A tyrosine in one of the target's loops, followed directly by a pair of glycines, gives this site its character: an aromatic ring beside a stretch of bare backbone. The target is a nuclear transport factor 2 family protein from Histomonas meleagridis, possibly a single domain of it, and the binder is an 86-residue minibinder. All structures and binding effects described here are computed, and none is measured.

Target sequence: MEAKQDEAAVAKFYDEMYQHMINKDMNALSNMMTDNFYLIHLTGKKELKNEFLQSIENGSLNYYSYSDTDLSVTVNGEKATLTGKSIVSAAVYGGEKKPWKLQLDIDLEKINGQWLMTTMHGSIFE

Starting binder sequence: MSRKEIIERLQEDLGEIAAELEANEDNPLAVSDSKLDKFSKFAESVMFFIIKKKVKNKKLVNKLDKAMKLIFETMQKKEAIRAARQ

Folding the sequences together gives this model.
């Protein structure tokens, strides 16, 4: 009963996250993360929460749309994992806008009734 | 050329890019658009090499990250200067 609600909430989290990244709603995106959130980029580079948020805000990472999503969610109590594979229209570090076959592996914790991401790991699928 | 030699050459090339951009920090227009484009394409090729070959070399990853940031910052500075001259 509660697990089905949690799975639905975590599935919605993925779309909300991308909408905030696309719209550059940095306050909303920040509120979806723990204070000690970190990202592992496609290259293996670790970035902290503020570094990632600033990269979107200053335009070094620009997200335009995402589609063709294959989403997998696993909930275990107050912890969850989310794997999303999407075609993402993005431009990186002043490069050209192009489609990316982006896989995000996200770890989440439920804190005070709210799901927050604790880590994100980016990779290319296929 | 061995994988180790390839990685070392890429590290050197990225270091040279970073050094040139740092040397022109106060005069970003000295770095031509054509040269910046070549730097950007080279950095992208290194990024895909890391991804496709699953490279686990921290030094290469850090040098790539530094170079990409300096390239982007230089582009932003040049755009700001040109916009101010309008």
């Amino acid at each position: 009963m509660e697990a089905k609600q949690d799975e639905a909430a975590v599935a919605k989290f993925y779309d909300e996250m991308y909408q905030h990244m696309i719209n550059k709603d940095m306050n909303a995106l920040s509120n979806m993360m723990t204070d000690n959130f970190y990202l592992i980029h496609l290259t293996g580079k670790k970035e902290l929460k503020n570094e990632f948020l600033q990269s979107i805000e200053n335009g070094s990472l620009n997200y335009y749309s995402y589609s063709d999503t294959d989403l997998s969610v696993t909930v275990n109590g107050e912890k969850a994992t989310l794997t999303g594979k999407s075609i993402v229209s993005a431009a990186v570090y002043g490069g050209e806008k192009k489609p990316w076959k982006l896989q995000l592996d996200i770890d989440l914790e439920k804190i005070n009734g709210q799901w927050l991401m604790t880590t994100m790991h980016g990779s290319i699928f296929e | 050329m061995s994988r180790k030699e390839i990685i070392e050459r890429l590290q050197e090339d990225l270091g040279e890019i970073a050094a040139e951009l740092e040397a022109n920090e106060d005069n970003p227009l000295a770095v031509s658009d054509s040269k910046l484009d070549k730097f950007s394409k080279f950095a992208e090729s290194v990024m895909f090499f890391i991804i496709k070959k699953k490279v686990k070399n921290k030094k290469l990853v850090n040098k790539l990250d530094k170079a990409m940031k300096l390239i982007f910052e230089t582009m932003q500075k040049k755009e700001a200067i040109r916009a101010a001259r309008q």

That tyrosine is target Y93, and the binder begins with its M68, K69 and F72 against it. Binder helix 3 also meets target T43 and K45, while helix 2 reaches target L42, T43, K98 and W100. Every swap below is made in the binder and judged against the running best, initially the starting design.

## Mutant 1: M68→Q

Binder M68, in helix 3, rests against target Y93. With glutamine in its place, predicted affinity is higher, and the mutant becomes the running best. Q68 touches the same tyrosine, so the contacts do not explain the gain. An amide of similar reach may simply suit a partly exposed spot better.

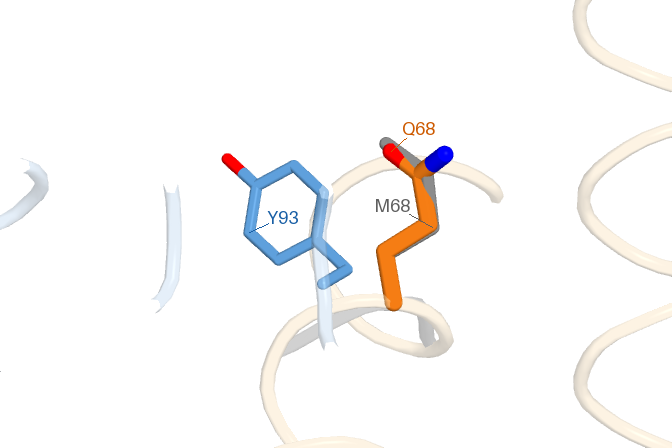
M68→Q beside target Y93, with the old side chain gray, the new one orange and the target's residues blue. Each close-up shows one of several predicted models, with close polar atoms joined by dashes; the description keeps to bonds found in a majority of the models.

## Mutant 2: S40→R

Binder S40, in helix 2, makes no lasting contact with the target. Computed binding goes up with arginine, and the swap is carried forward. R40 lies along target G94 and G95. Glycines leave their backbone accessible, and a long, flexible side chain probably covers surface that serine cannot reach.

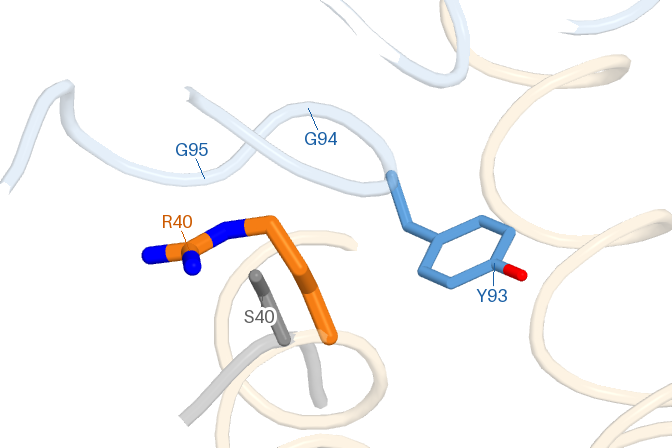
S40→R with target Y93, G94 and G95.

## Mutant 3: D37→E/L64→F/E79→K

Binder L64, in helix 3, only grazes target T43, while D37 in helix 2 and E79 in helix 3 have no regular partner. The trio ranks better, and all three swaps join the running best.

F64 sits against target T43 and Y93, whereas E37 and K79 stay out of contact. Binder M47 also gains contact with target Y93, and binder K69 forms a salt bridge with target E47. A ring filling the space between threonine and tyrosine is a plausible cause, but no swap is tested alone.

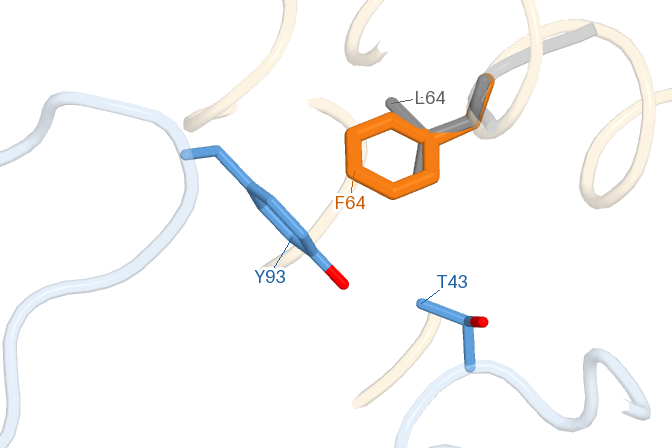
L64→F with target T43 and Y93.

## Mutant 4: F72→V

Binder F72, in helix 3, spreads across target N58, G59, S60, Y93 and G94. Valine here is predicted to be harmful, so phenylalanine stays. V72 reaches only the tyrosine. Binder M75 now meets target G94 and binder Q76 hydrogen-bonds to the backbone of target N58, but these apparently cannot replace a broad ring spanning neighboring loops.

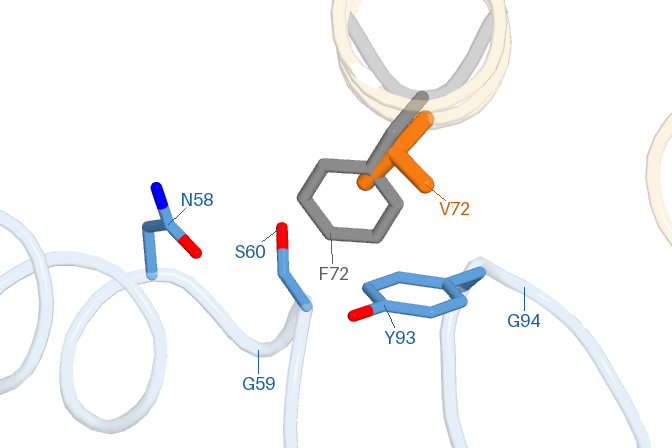
F72→V with target N58, G59, S60, Y93 and G94.

## Mutant 5: R40→Y

Binder R40 covers target G94 and G95. The tyrosine mutant ranks worse and is set aside. Y40 touches target Y93 and G95 and hydrogen-bonds to the backbone of target V92, but gives up G94. The new contacts look attractive on paper, yet arginine's flexibility or charge may matter more along this loop.

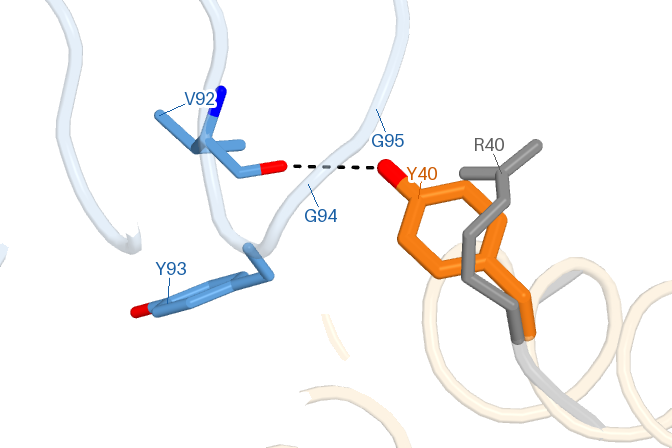
R40→Y with target V92, Y93, G94 and G95.

## Mutant 6: I51→M

Binder I51, in helix 2, leans on target L42. Predicted affinity is lower with methionine, and isoleucine is retained. M51 keeps that contact and extends to target I124, while binder M75 picks up target G94. The added contacts do not account for a loss. Perhaps the stiffer, branched isoleucine fits this hydrophobic patch more snugly.

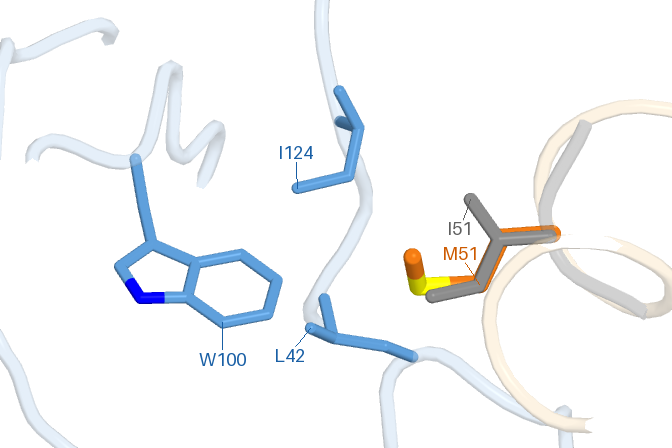
I51→M with target L42, W100 and I124.

## Mutant 7: F48→Y

Binder F48, in helix 2, lies against target W100. The swap is predicted to be harmless but no improvement, so the running best keeps F48. Y48 meets the same tryptophan, which suggests that the shared ring does the work and the extra hydroxyl adds little.

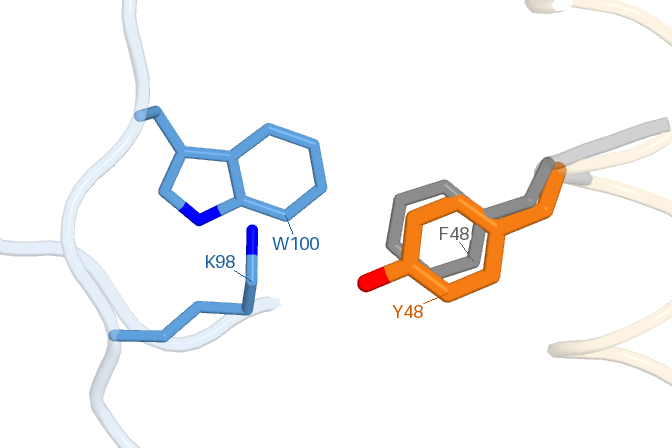
F48→Y with target K98 and W100.

## Mutant 8: D65→E

Binder D65, in helix 3, contacts target K45 and sits near the similarly negative target E47. Computed binding goes down with glutamate, and the swap is dropped. E65 still touches the lysine and adds a hydrogen bond to target T43, but binder K69 loses its salt bridge to target E47. The longer side chain may disturb this cluster of charges.

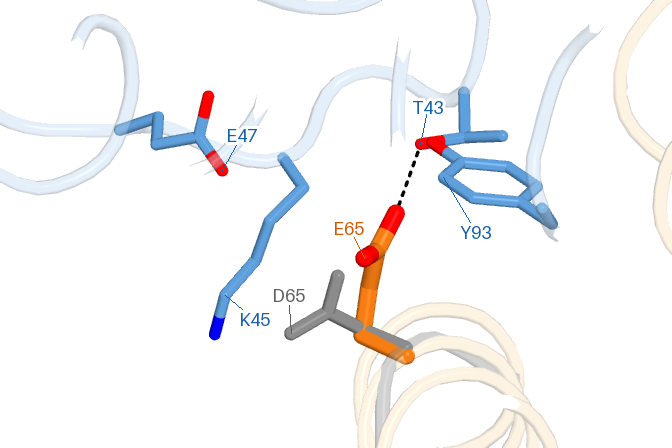
D65→E with target T43, K45, E47 and Y93.

## Mutant 9: I51→L/V61→L/M75→F

Binder I51 touches target L42. In helix 3, V61 touches target T43 and K45, and M75 brushes target G94. This mutant ranks far worse and is discarded.

L51 adds target W100 to its contacts, but L61 lets go of target K45, F75 finds no lasting partner, and binder R40 loses target G95. Even hydrophobic replacements may shift how the helices sit, although the blame cannot be assigned to one swap.

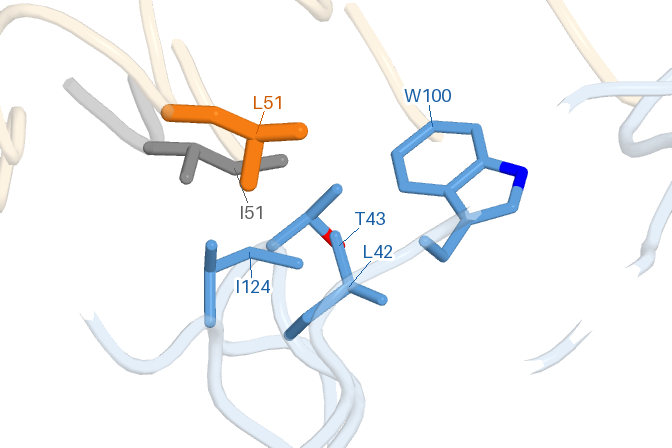
I51→L with target L42, T43, W100 and I124.

## Mutant 10: F64→W

Binder F64 nestles against target T43 and Y93. Computed binding stays about level with tryptophan, and the running best is unchanged.

W64 keeps both partners, and binder M75 gains target G94. However, binder V61 loses target T43, binder N62 loses a hydrogen bond to target K45, and binder K69 leaves target E47 and approaches the positive K45. The larger ring seems to be accommodated through rearrangements that roughly cancel.

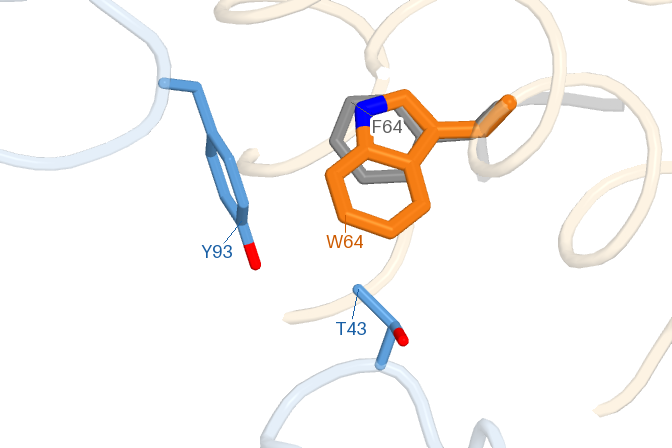
F64→W with target T43 and Y93.

## Mutant 11: M75→D

Binder M75 has only a glancing contact with target G94. Aspartate is predicted to be harmful and is not kept. D75 has no regular partner, binder R40 loses target G95, and binder F72 loses target Y93 and G94. Methionine may therefore support its neighbors' fit against the loop in a way that a short, charged residue cannot.

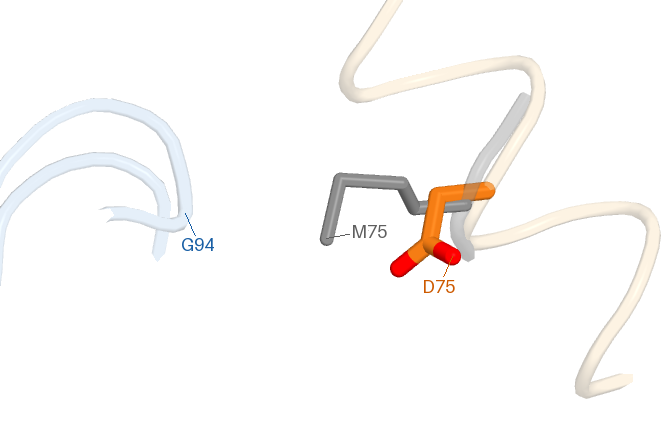
M75→D with target G94.

## Mutant 12: E44→I/F64→W/Q68→P

Binder E44, in helix 2, initially paired with target K98 but has no lasting contact in the running best. F64 touches target T43 and Y93, and Q68 touches that tyrosine too. Predicted affinity is far lower, and none of the swaps is kept.

All three new residues contact target Y93, and W64 also meets target H41 and T43. Binder M47 shifts from the tyrosine to target T43 and W100, and binder K69 loses its salt bridge. Since W64 alone is about neutral, suspicion falls on the other swaps or their combination. Proline, which lacks the backbone hydrogen a helix needs, is a likely contributor.

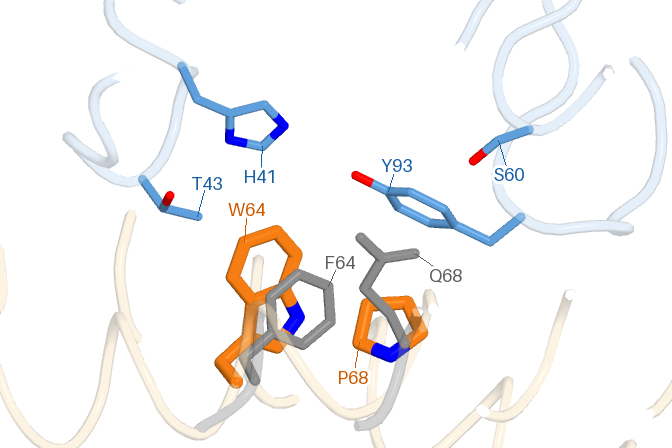
F64→W and Q68→P with target H41, T43, S60 and Y93.

## Mutant 13: M47→Q/K69→H/Q76→N

Binder M47, in helix 2, rests on target Y93. In helix 3, K69 pairs with target E47 and Q76 skims target N58. The mutant ranks far worse and is rejected. Its placement on the target is too uncertain for new contacts to be read. Losing a hydrophobic side chain and a positive charge together could be responsible, but that remains a guess.

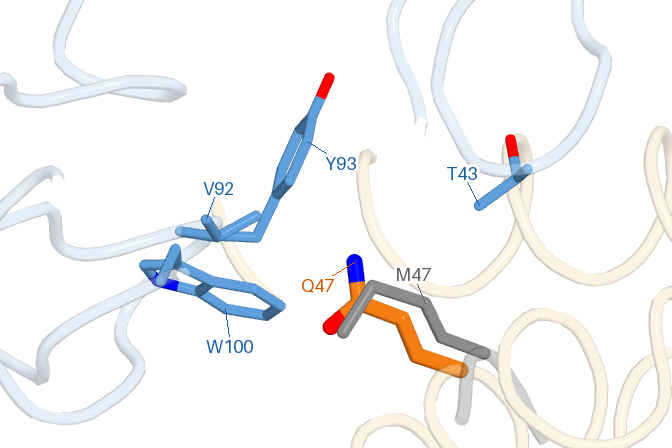
M47→Q with target T43, V92, Y93 and W100.

## Mutant 14: Q76→S

Binder Q76 just reaches target N58. Serine leaves predicted affinity essentially unchanged, and the running best retains glutamine. S76 has no persistent contact with the target, so the faint touch at this edge of the interface probably contributes little.

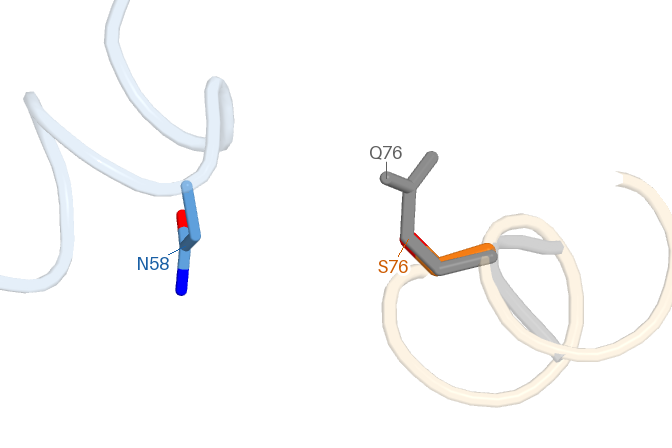
Q76→S with target N58.

## Mutant 15: V61→Y/K69→V/M75→T

Binder V61 sits against target T43 and K45, K69 bridges to target E47, and M75 grazes target G94. Computed binding goes down sharply, and the running best stands.

Y61 touches target T43 and G44 but misses K45, while V69 and T75 lack regular partners. Binder N62 loses its hydrogen bond, binder F72 loses target Y93, and binder D65 is no longer near target E47. Helix 3 appears to be unsettled along its length, though the swaps' separate effects are unknown.

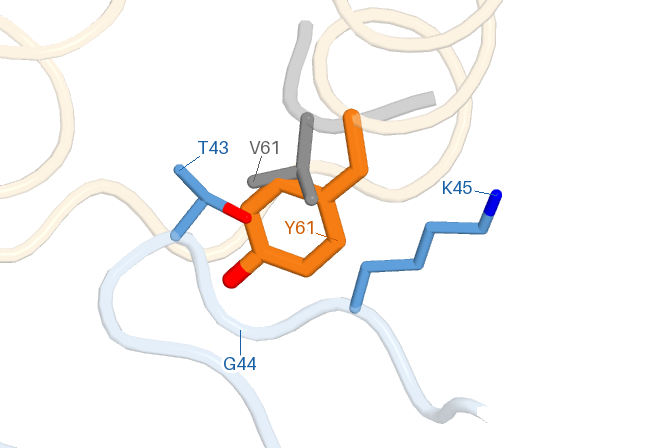
V61→Y with target T43, G44 and K45.

## Mutant 16: D65→Q

Binder D65 lies against target K45, close to the negative charge of target E47. Glutamine is predicted to be very harmful, so aspartate remains.

Like glutamate, Q65 touches target K45 and hydrogen-bonds to target T43, while binder K69 loses its salt bridge. That bridge also disappears in the neutral F64→W mutant, so its loss is unlikely to be the whole cause. Extra length may hurt both replacements, with glutamine also forfeiting attraction to the target lysine.

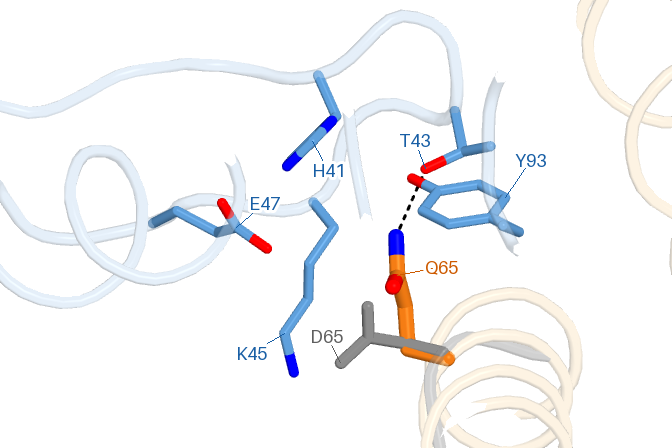
D65→Q with target H41, T43, K45, E47 and Y93.

## The resulting design

The overall best is mutant 3, which carries D37→E/S40→R/L64→F/M68→Q/E79→K. It ranks far better than the starting design, and its interface is predicted with confidence.

Final binder sequence: MSRKEIIERLQEDLGEIAAELEANEDNPLAVSDSKLEKFRKFAESVMFFIIKKKVKNKKLVNKFDKAQKLIFETMQKKKAIRAARQ

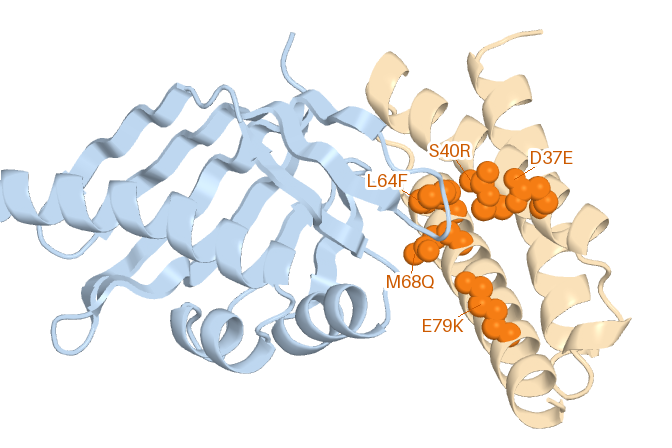
The whole final complex, with the target pale blue, the binder pale orange and the side chains that differ from the start as orange spheres.

## What this target wants

The predictions favor surrounding target Y93 with binder M47, F64, Q68 and F72. Position 72 does better with a broad ring than with valine, position 64 accepts phenylalanine or tryptophan, and position 68 prefers glutamine to methionine. Along the target's glycines, they favor arginine at binder position 40 over serine or tyrosine, and methionine at 75 over aspartate.

Around target L42, T43 and W100, the modelled interface is largely hydrophobic, with binder I50 and I51 and either phenylalanine or tyrosine at 48. Near target K45 and E47, the predictions favor a short acid at binder position 65. Binder V61, N62 and K69 complete that patch, although none is tested alone. Binder position 76 tolerates a smaller polar residue.

The predictions argue against lengthening binder positions 51 or 65, shrinking 72, putting an acid at 75 and, less certainly, placing proline within helix 3. A new hydrogen bond or extra contact is no guarantee of better computed binding, so each swap needs judging together with its effects on its neighbors.